# Side-chain replacements in a nanobody against UPF0342 protein H9861_02490

The surface covered by this nanobody was almost entirely helical, a mixture of hydrophobic side chains and polar ones, with glutamine especially common. It belonged to UPF0342 protein H9861_02490, from Lactobacillaceae. The binder met it with all three complementarity-determining regions (CDRs) and part of its framework.

Target sequence: MTVNIYDSVNQVASDLPKTQEFMGVQNAFAALKNDAVAFDLYEQFTGLQSKLQNAQAAGQQPAEEDMKQLQELAQKMGNMEAITNLMQAEQSLNQLLNDINSIILKPINDIYEK

Starting binder: DVQLVESGGGLVQAGGSLRLSCAASGFPFMIYNMYWGRQAPGKGREWVSGYSALGDAVAYAKSVKGRFTISRDNAKNTLYLQMNNLKPEDTALYYCARPSLLHRFYFYWGQGTQVTVSS

Predicted complex (target, then binder):
Amino acid sequence: MTVNIYDSVNQVASDLPKTQEFMGVQNAFAALKNDAVAFDLYEQFTGLQSKLQNAQAAGQQPAEEDMKQLQELAQKMGNMEAITNLMQAEQSLNQLLNDINSIILKPINDIYEK
Amino acid sequence: DVQLVESGGGLVQAGGSLRLSCAASGFPFMIYNMYWGRQAPGKGREWVSGYSALGDAVAYAKSVKGRFTISRDNAKNTLYLQMNNLKPEDTALYYCARPSLLHRFYFYWGQGTQVTVSS
């Protein structure tokens, strides 16, 4: 007897947005978007961060000016509650994803036990 | 090559303190979120704390909030975890982690440093 594993995977994908962890990230990000000052800084920071990460991936050295600007943006954002709340929500969702991965991989790991 | 090397673990009595370090190399340290996780024997990984590149914001798991403090030193490419008031349930292999470029929830992990808390 075999199963179509993709039905199960699609069910997980359908259920994930209904979890408290997923909704926690949605809510924290919505609150960030409603804080115009914080969201403007967030967009500037994440845009610059992506530019620098892409330069690293292409084997290029990040521009010194961009690194300095990133530090200045980070300092402006340093104690904003919206940023801390988003970070904590993302950590909770990441824990859920780690748990799901561990559950999925256990049967594979069991093949090699003893 | 991304490398993360944890140190500072050891055996400590309940109520004691340890400071973990994670030496990072092979990437521009300051532009990444950095995290501590832990894994007790026979259990999956548990997130402990995170340090955001987004303005040095920090986050903690409920089980460690108020007892653990995450920090980083960008000049030394080093992430720290100050662990105070340790409990036997804090016994685990502690890892630092950096997100993958492909997805913020995929991580490079270090080899870990063992923390053992005796009663």

Nothing was measured in the laboratory: structures and outcomes alike were computed. Each candidate was made from the template, the best design up to that point, and compared with it. Numbering runs sequentially along each chain and follows no antibody scheme.

## Gly55Trp

Gly55Trp, in CDR2, came out behind in the prediction. The glycine had shared a backbone hydrogen bond with target Gly78, whereas the candidate could not be placed reliably. Such a close approach of backbones probably left little room for an indole ring.

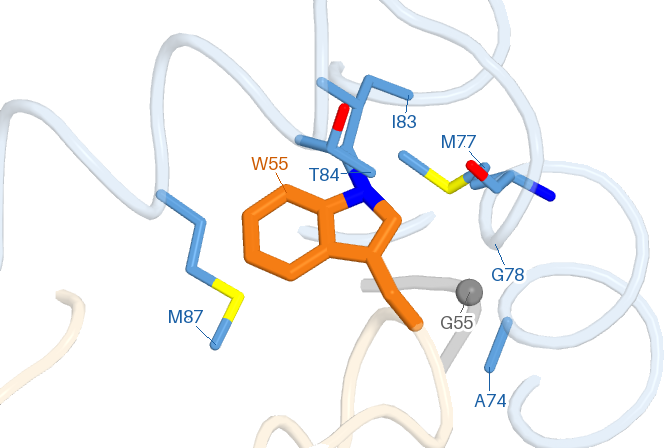
Gly55Trp near target Met77, Gly78 and Ile83, with the old side chain in gray, the new in orange and target residues in blue. In every panel, a dashed line is a polar contact in that particular model; a bond that most other predictions lack is treated as absent in the text.

## Tyr51Met

With Tyr51Met in CDR2, the nanobody was predicted to bind worse. The tyrosine had only grazed target Met87, and the candidate's position was uncertain, so the contacts did not explain the loss.

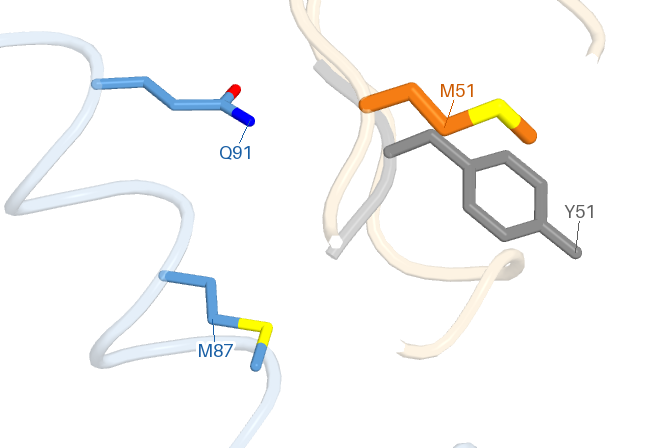
Tyr51Met beside target Met87 and Gln91.

## Tyr35Thr

The CDR1 replacement Tyr35Thr was predicted to diminish binding. The ring had rested against target Met87, a favorable type of pairing. No dependable arrangement emerged with threonine, which may have been too short to reach the methionine.

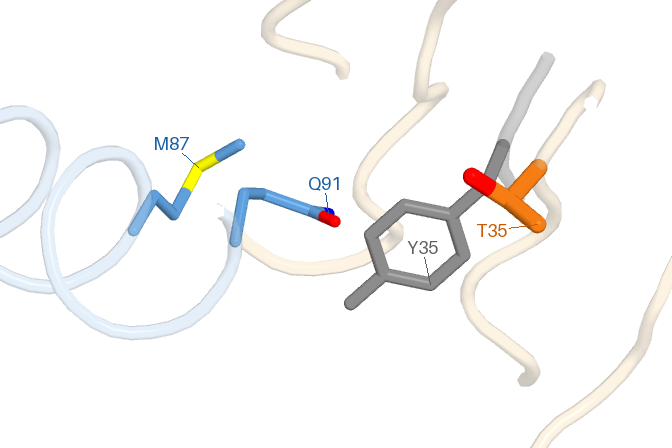
Tyr35Thr with target Met87 and Gln91.

## Tyr32Trp

The prediction put Tyr32Trp, also in CDR1, behind the template. Tyrosine had lain against target Gln53 and Gln56 and hydrogen-bonded to the latter. Tryptophan's greater bulk and lack of a hydroxyl may have spoiled that fit, but its contacts remained unresolved.

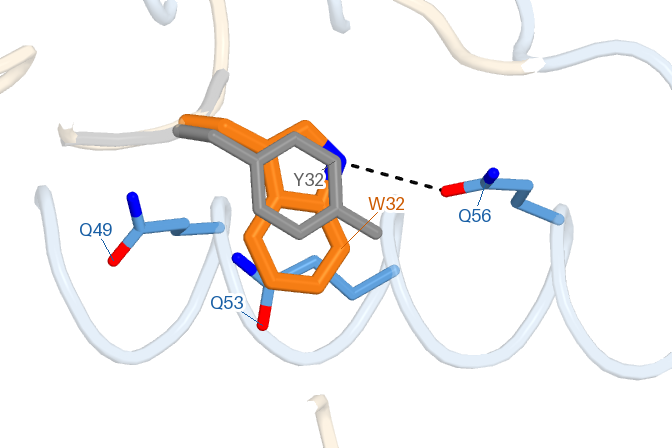
Tyr32Trp among target Gln49, Gln53 and Gln56.

## Phe107Asp

Phe107Asp, in CDR3, was predicted to bind worse. The phenylalanine had merely brushed target Asn94, and the candidate yielded no trustworthy complex. So faint a contact explained little, although introducing a charge may have carried a cost.

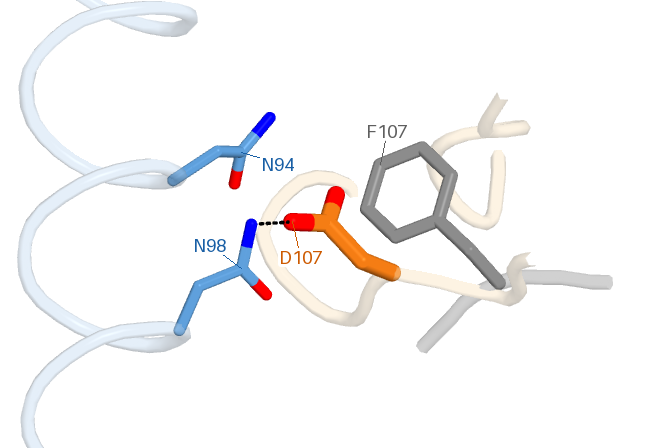
Phe107Asp near target Asn94 and Asn98.

## Ala59Arg

Ala59Arg came out behind in the prediction. This CDR2 alanine had nestled against target Met87 and Gln88. A long, charged arginine plausibly crowded the site, though the candidate could not be positioned with confidence.

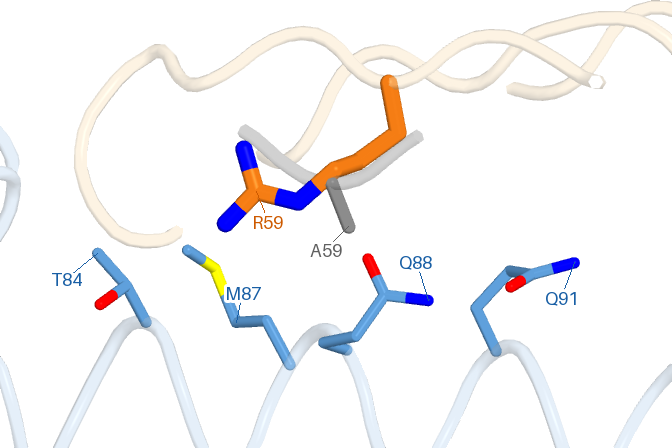
Ala59Arg beside target Met87, Gln88 and Gln91.

## Leu54Phe

Leu54Phe was predicted to boost binding greatly, and the candidate became the template. The CDR2 leucine had contacted target Tyr42, Phe45 and Met77. Phenylalanine kept these partners and added target Ile83, while the backbone of binder Tyr60 gained a hydrogen bond to target Gln88. The larger, flat ring probably filled this aromatic and hydrophobic patch more completely.

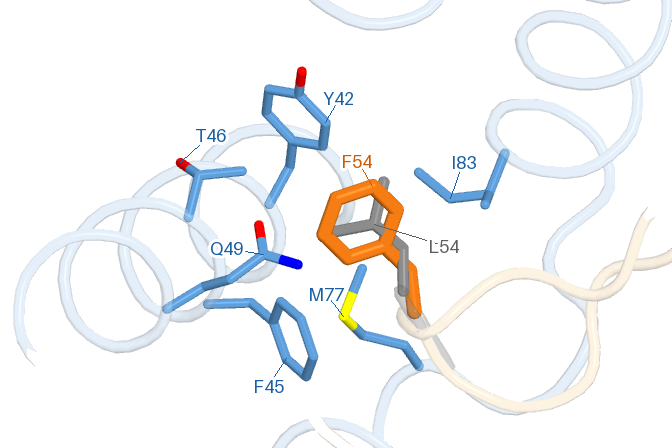
Leu54Phe among target Tyr42, Phe45, Met77 and Ile83.

## Ile31Gln

Ile31Gln fell far behind in the prediction. The CDR1 isoleucine had sat against target Leu52, Gln53, Met67 and Leu70, with its backbone hydrogen-bonded to target Gln49 and Gln53. The candidate had no reliable placement, but burying a polar amide among mostly nonpolar neighbors was a likely penalty.

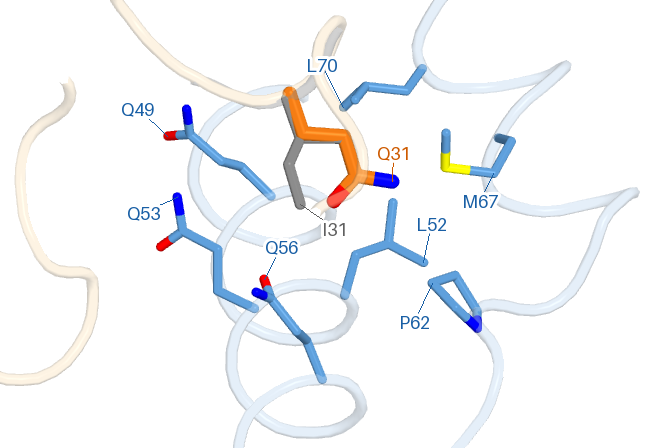
Ile31Gln, laid onto the earlier design's pose, with target Leu52, Gln53, Met67 and Leu70.

## Phe105Tyr

The candidate bearing Phe105Tyr in CDR3 was predicted to bind better and was carried forward. Either ring lay against target Leu93, Asn94 and Leu97. Elsewhere, binder Ile31 lost its backbone hydrogen bond to target Gln53, and binder Phe54 parted from target Ile83. These contacts did not account for the gain, though a hydroxyl may have suited the partly polar surroundings.

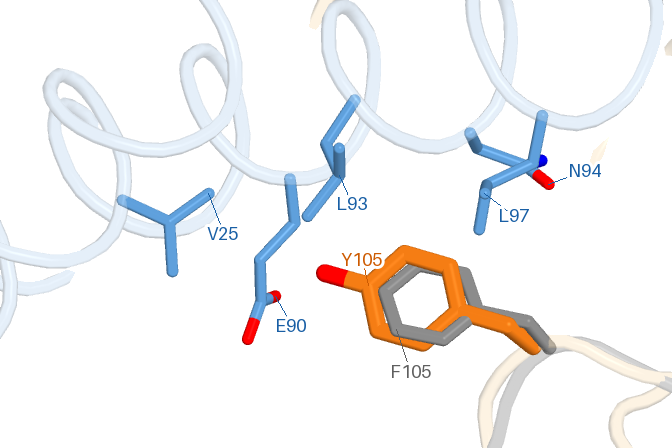
Phe105Tyr with target Glu90, Leu93, Asn94 and Leu97.

## Phe107Met

Phe107Met was predicted to diminish binding. In this template the ring leaned on target Asn94, which methionine scarcely reached. New contacts of binder Phe54 with target Ile83 and binder Tyr105 with target Glu90 did not compensate. Together with the aspartate result, this suggested a preference for a ring here.

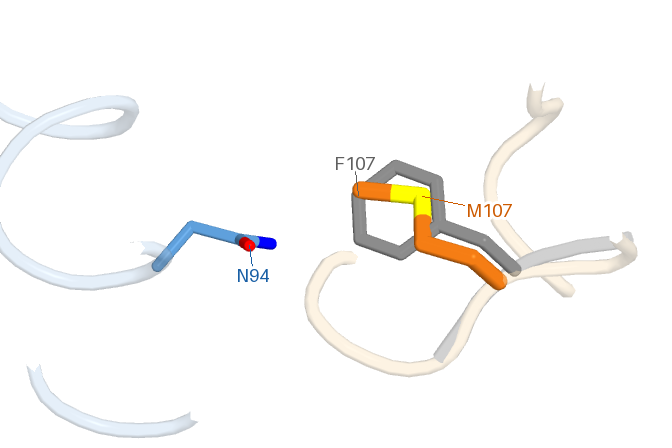
Phe107Met beside target Asn94.

## Pro28Ala

In CDR1, Pro28Ala came out behind in the prediction. Proline had fitted against target Gln56, Pro62 and Met67, all of which alanine only skimmed. Binder Ile31 regained its hydrogen bond to target Gln53, and binder Phe54 its contact with target Ile83, but proline's surface or rigidity apparently mattered more.

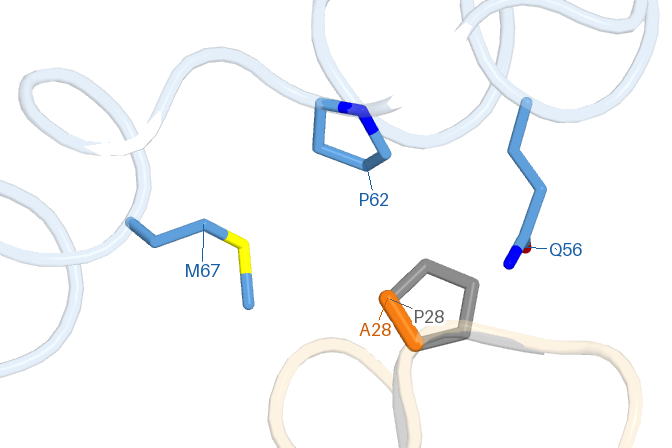
Pro28Ala near target Gln56, Pro62 and Met67.

## Tyr105Leu

With Tyr105Leu, the nanobody was predicted to bind far worse. Tyrosine had spanned target Leu93, Asn94 and Leu97, while leucine gave no convincing complex. Hydrophobicity alone seemed insufficient without the reach and flat face shared by phenylalanine and tyrosine.

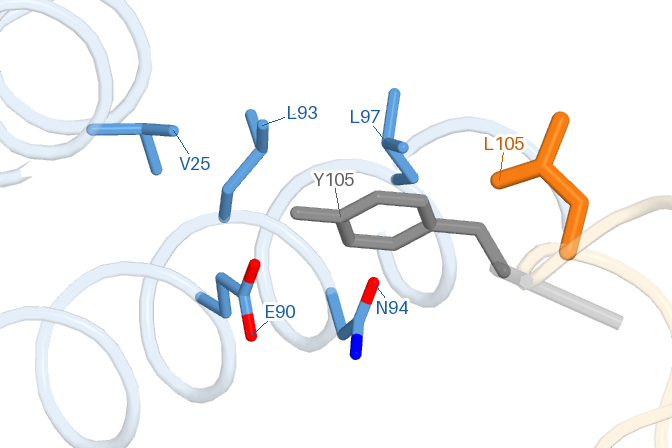
Tyr105Leu with target Leu93, Asn94 and Leu97.

## Asp56Tyr

Asp56Tyr came out ahead in the prediction and joined the template. The CDR2 aspartate had touched target Gly78 and shared a backbone hydrogen bond with it. Tyrosine instead engaged target Phe45, Ala74, Met77 and Ile83, probably burying hydrophobic surface that a carboxylate could not.

Neighboring contacts shifted too. Binder Phe54 picked up target Met67 and Leu70, and binder Ile31 recovered its backbone hydrogen bond to target Gln53. Binder Met30 and Ile31 both left target Leu70, and Met30 also left target Gln71.

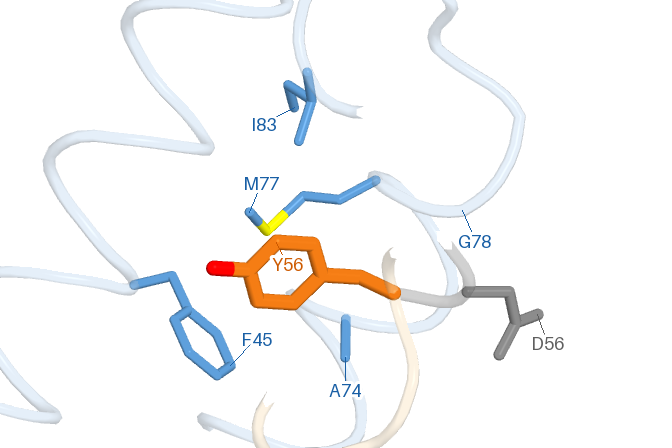
Asp56Tyr among target Phe45, Ala74, Met77, Gly78 and Ile83.

## Ala53Met

The CDR2 replacement Ala53Met was predicted to diminish binding. Methionine retained alanine's contact with target Phe45 and extended to target Gln49, but the backbone of binder Ile31 lost its hydrogen bond to that glutamine. The added bulk may have displaced an interaction worth more than the one it made.

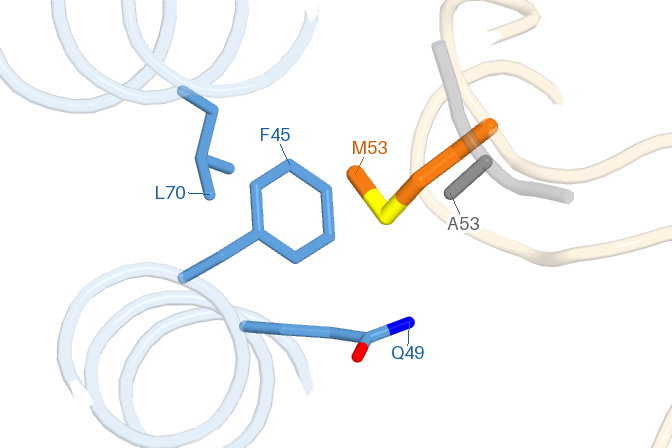
Ala53Met beside target Phe45, Gln49 and Leu70.

## Tyr105Arg

Tyr105Arg finished behind the template in the prediction. Arginine abandoned target Leu93, Asn94 and Leu97, instead touching target Gln53 and hydrogen-bonding to target Asn54. The salt bridge from binder Arg104 to target Glu90 also disappeared. A charged side chain was presumably a poor match for the leucine patch.

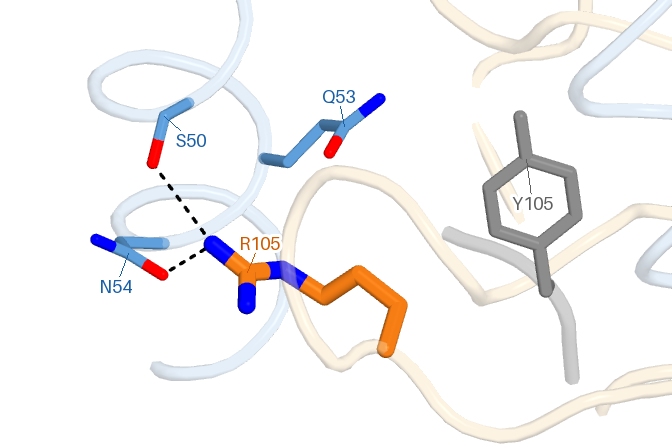
Tyr105Arg, with the old binder laid onto the new pose, near target Ser50, Gln53 and Asn54.

## Gly50Thr

Gly50Thr came out about level in the prediction, and the template kept its glycine. This CDR2 residue had made only glancing contact with target Met87 and Gln91, whereas threonine settled against Met87. There seemed to be room for a small side chain, but no clear reward.

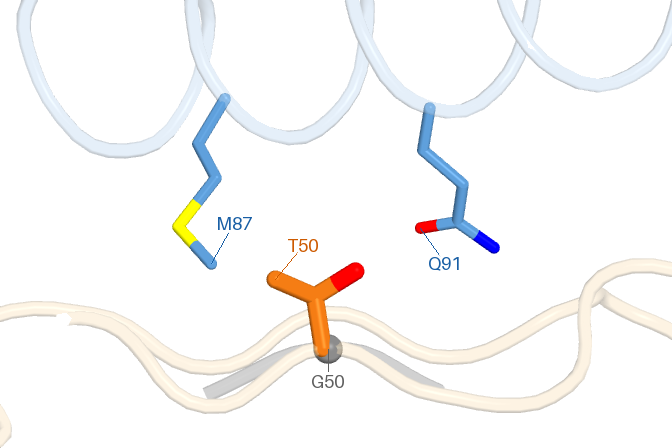
Gly50Thr with target Met87 and Gln91.

## Tyr56Asn

The Tyr56Asn candidate was predicted to bind worse. Asparagine restored the backbone hydrogen bond to target Gly78 but gave up target Phe45, Ala74, Met77 and Ile83. Binder Ile31 regained target Leu70, while binder Ala57 lost target Met87. Since neutral asparagine and charged aspartate both trailed tyrosine, the ring's advantage probably came from packing and not simply from removing a charge.

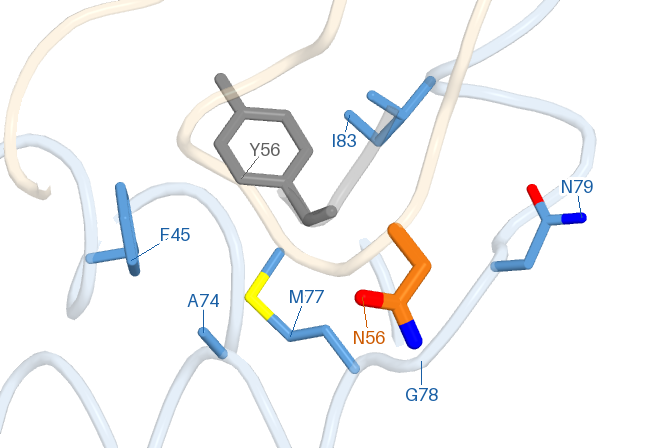
Tyr56Asn among target Phe45, Met77, Gly78 and Ile83.

## Leu54Phe + Asp56Tyr + Phe105Tyr

The best design overall carried Leu54Phe + Asp56Tyr + Phe105Tyr. It was predicted to bind far better than the starting nanobody, and its interface was modelled with confidence.

Final binder: DVQLVESGGGLVQAGGSLRLSCAASGFPFMIYNMYWGRQAPGKGREWVSGYSAFGYAVAYAKSVKGRFTISRDNAKNTLYLQMNNLKPEDTALYYCARPSLLHRYYFYWGQGTQVTVSS

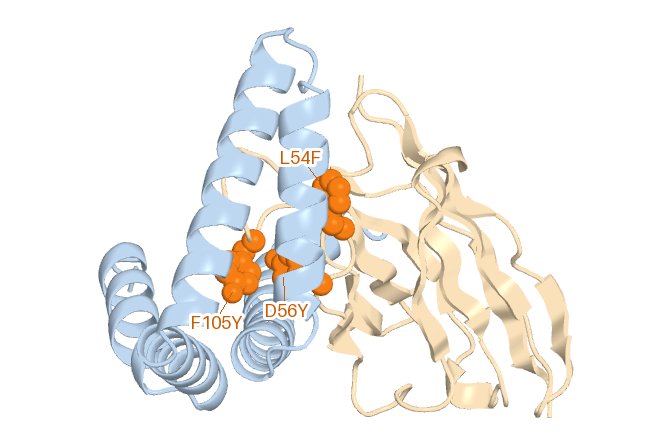
The whole final complex, with the target in pale blue, the binder in pale orange and the Leu54Phe + Asp56Tyr + Phe105Tyr side chains as orange spheres.

## What the predictions favored

The predictions favored aromatic side chains on the target's hydrophobic patches. In the final complex, binder Phe54 covered target Phe45, Met67, Leu70, Gln71 and Ala74, while binder Tyr56 extended the coverage to target Met77 and Ile83. Over target Leu93 and Leu97, binder position 105 did best with tyrosine, ahead of phenylalanine, arginine and leucine.

Around these anchors, they favored keeping the binder's rigid Pro28, its nonpolar Ile31 with backbone hydrogen bonds intact, its tyrosines at 32, 35 and 51, Phe107, and small residues at 53, 55 and 59. Binder Arg104 paired with target Glu90, and framework Arg45, Trp47 and Tyr60 supplied hydrogen bonds, although none of these was varied.

The changes to avoid were polar or charged groups facing hydrophobic patches, the loss of a well-placed ring, and extra bulk where a small binder residue already lay close to the target.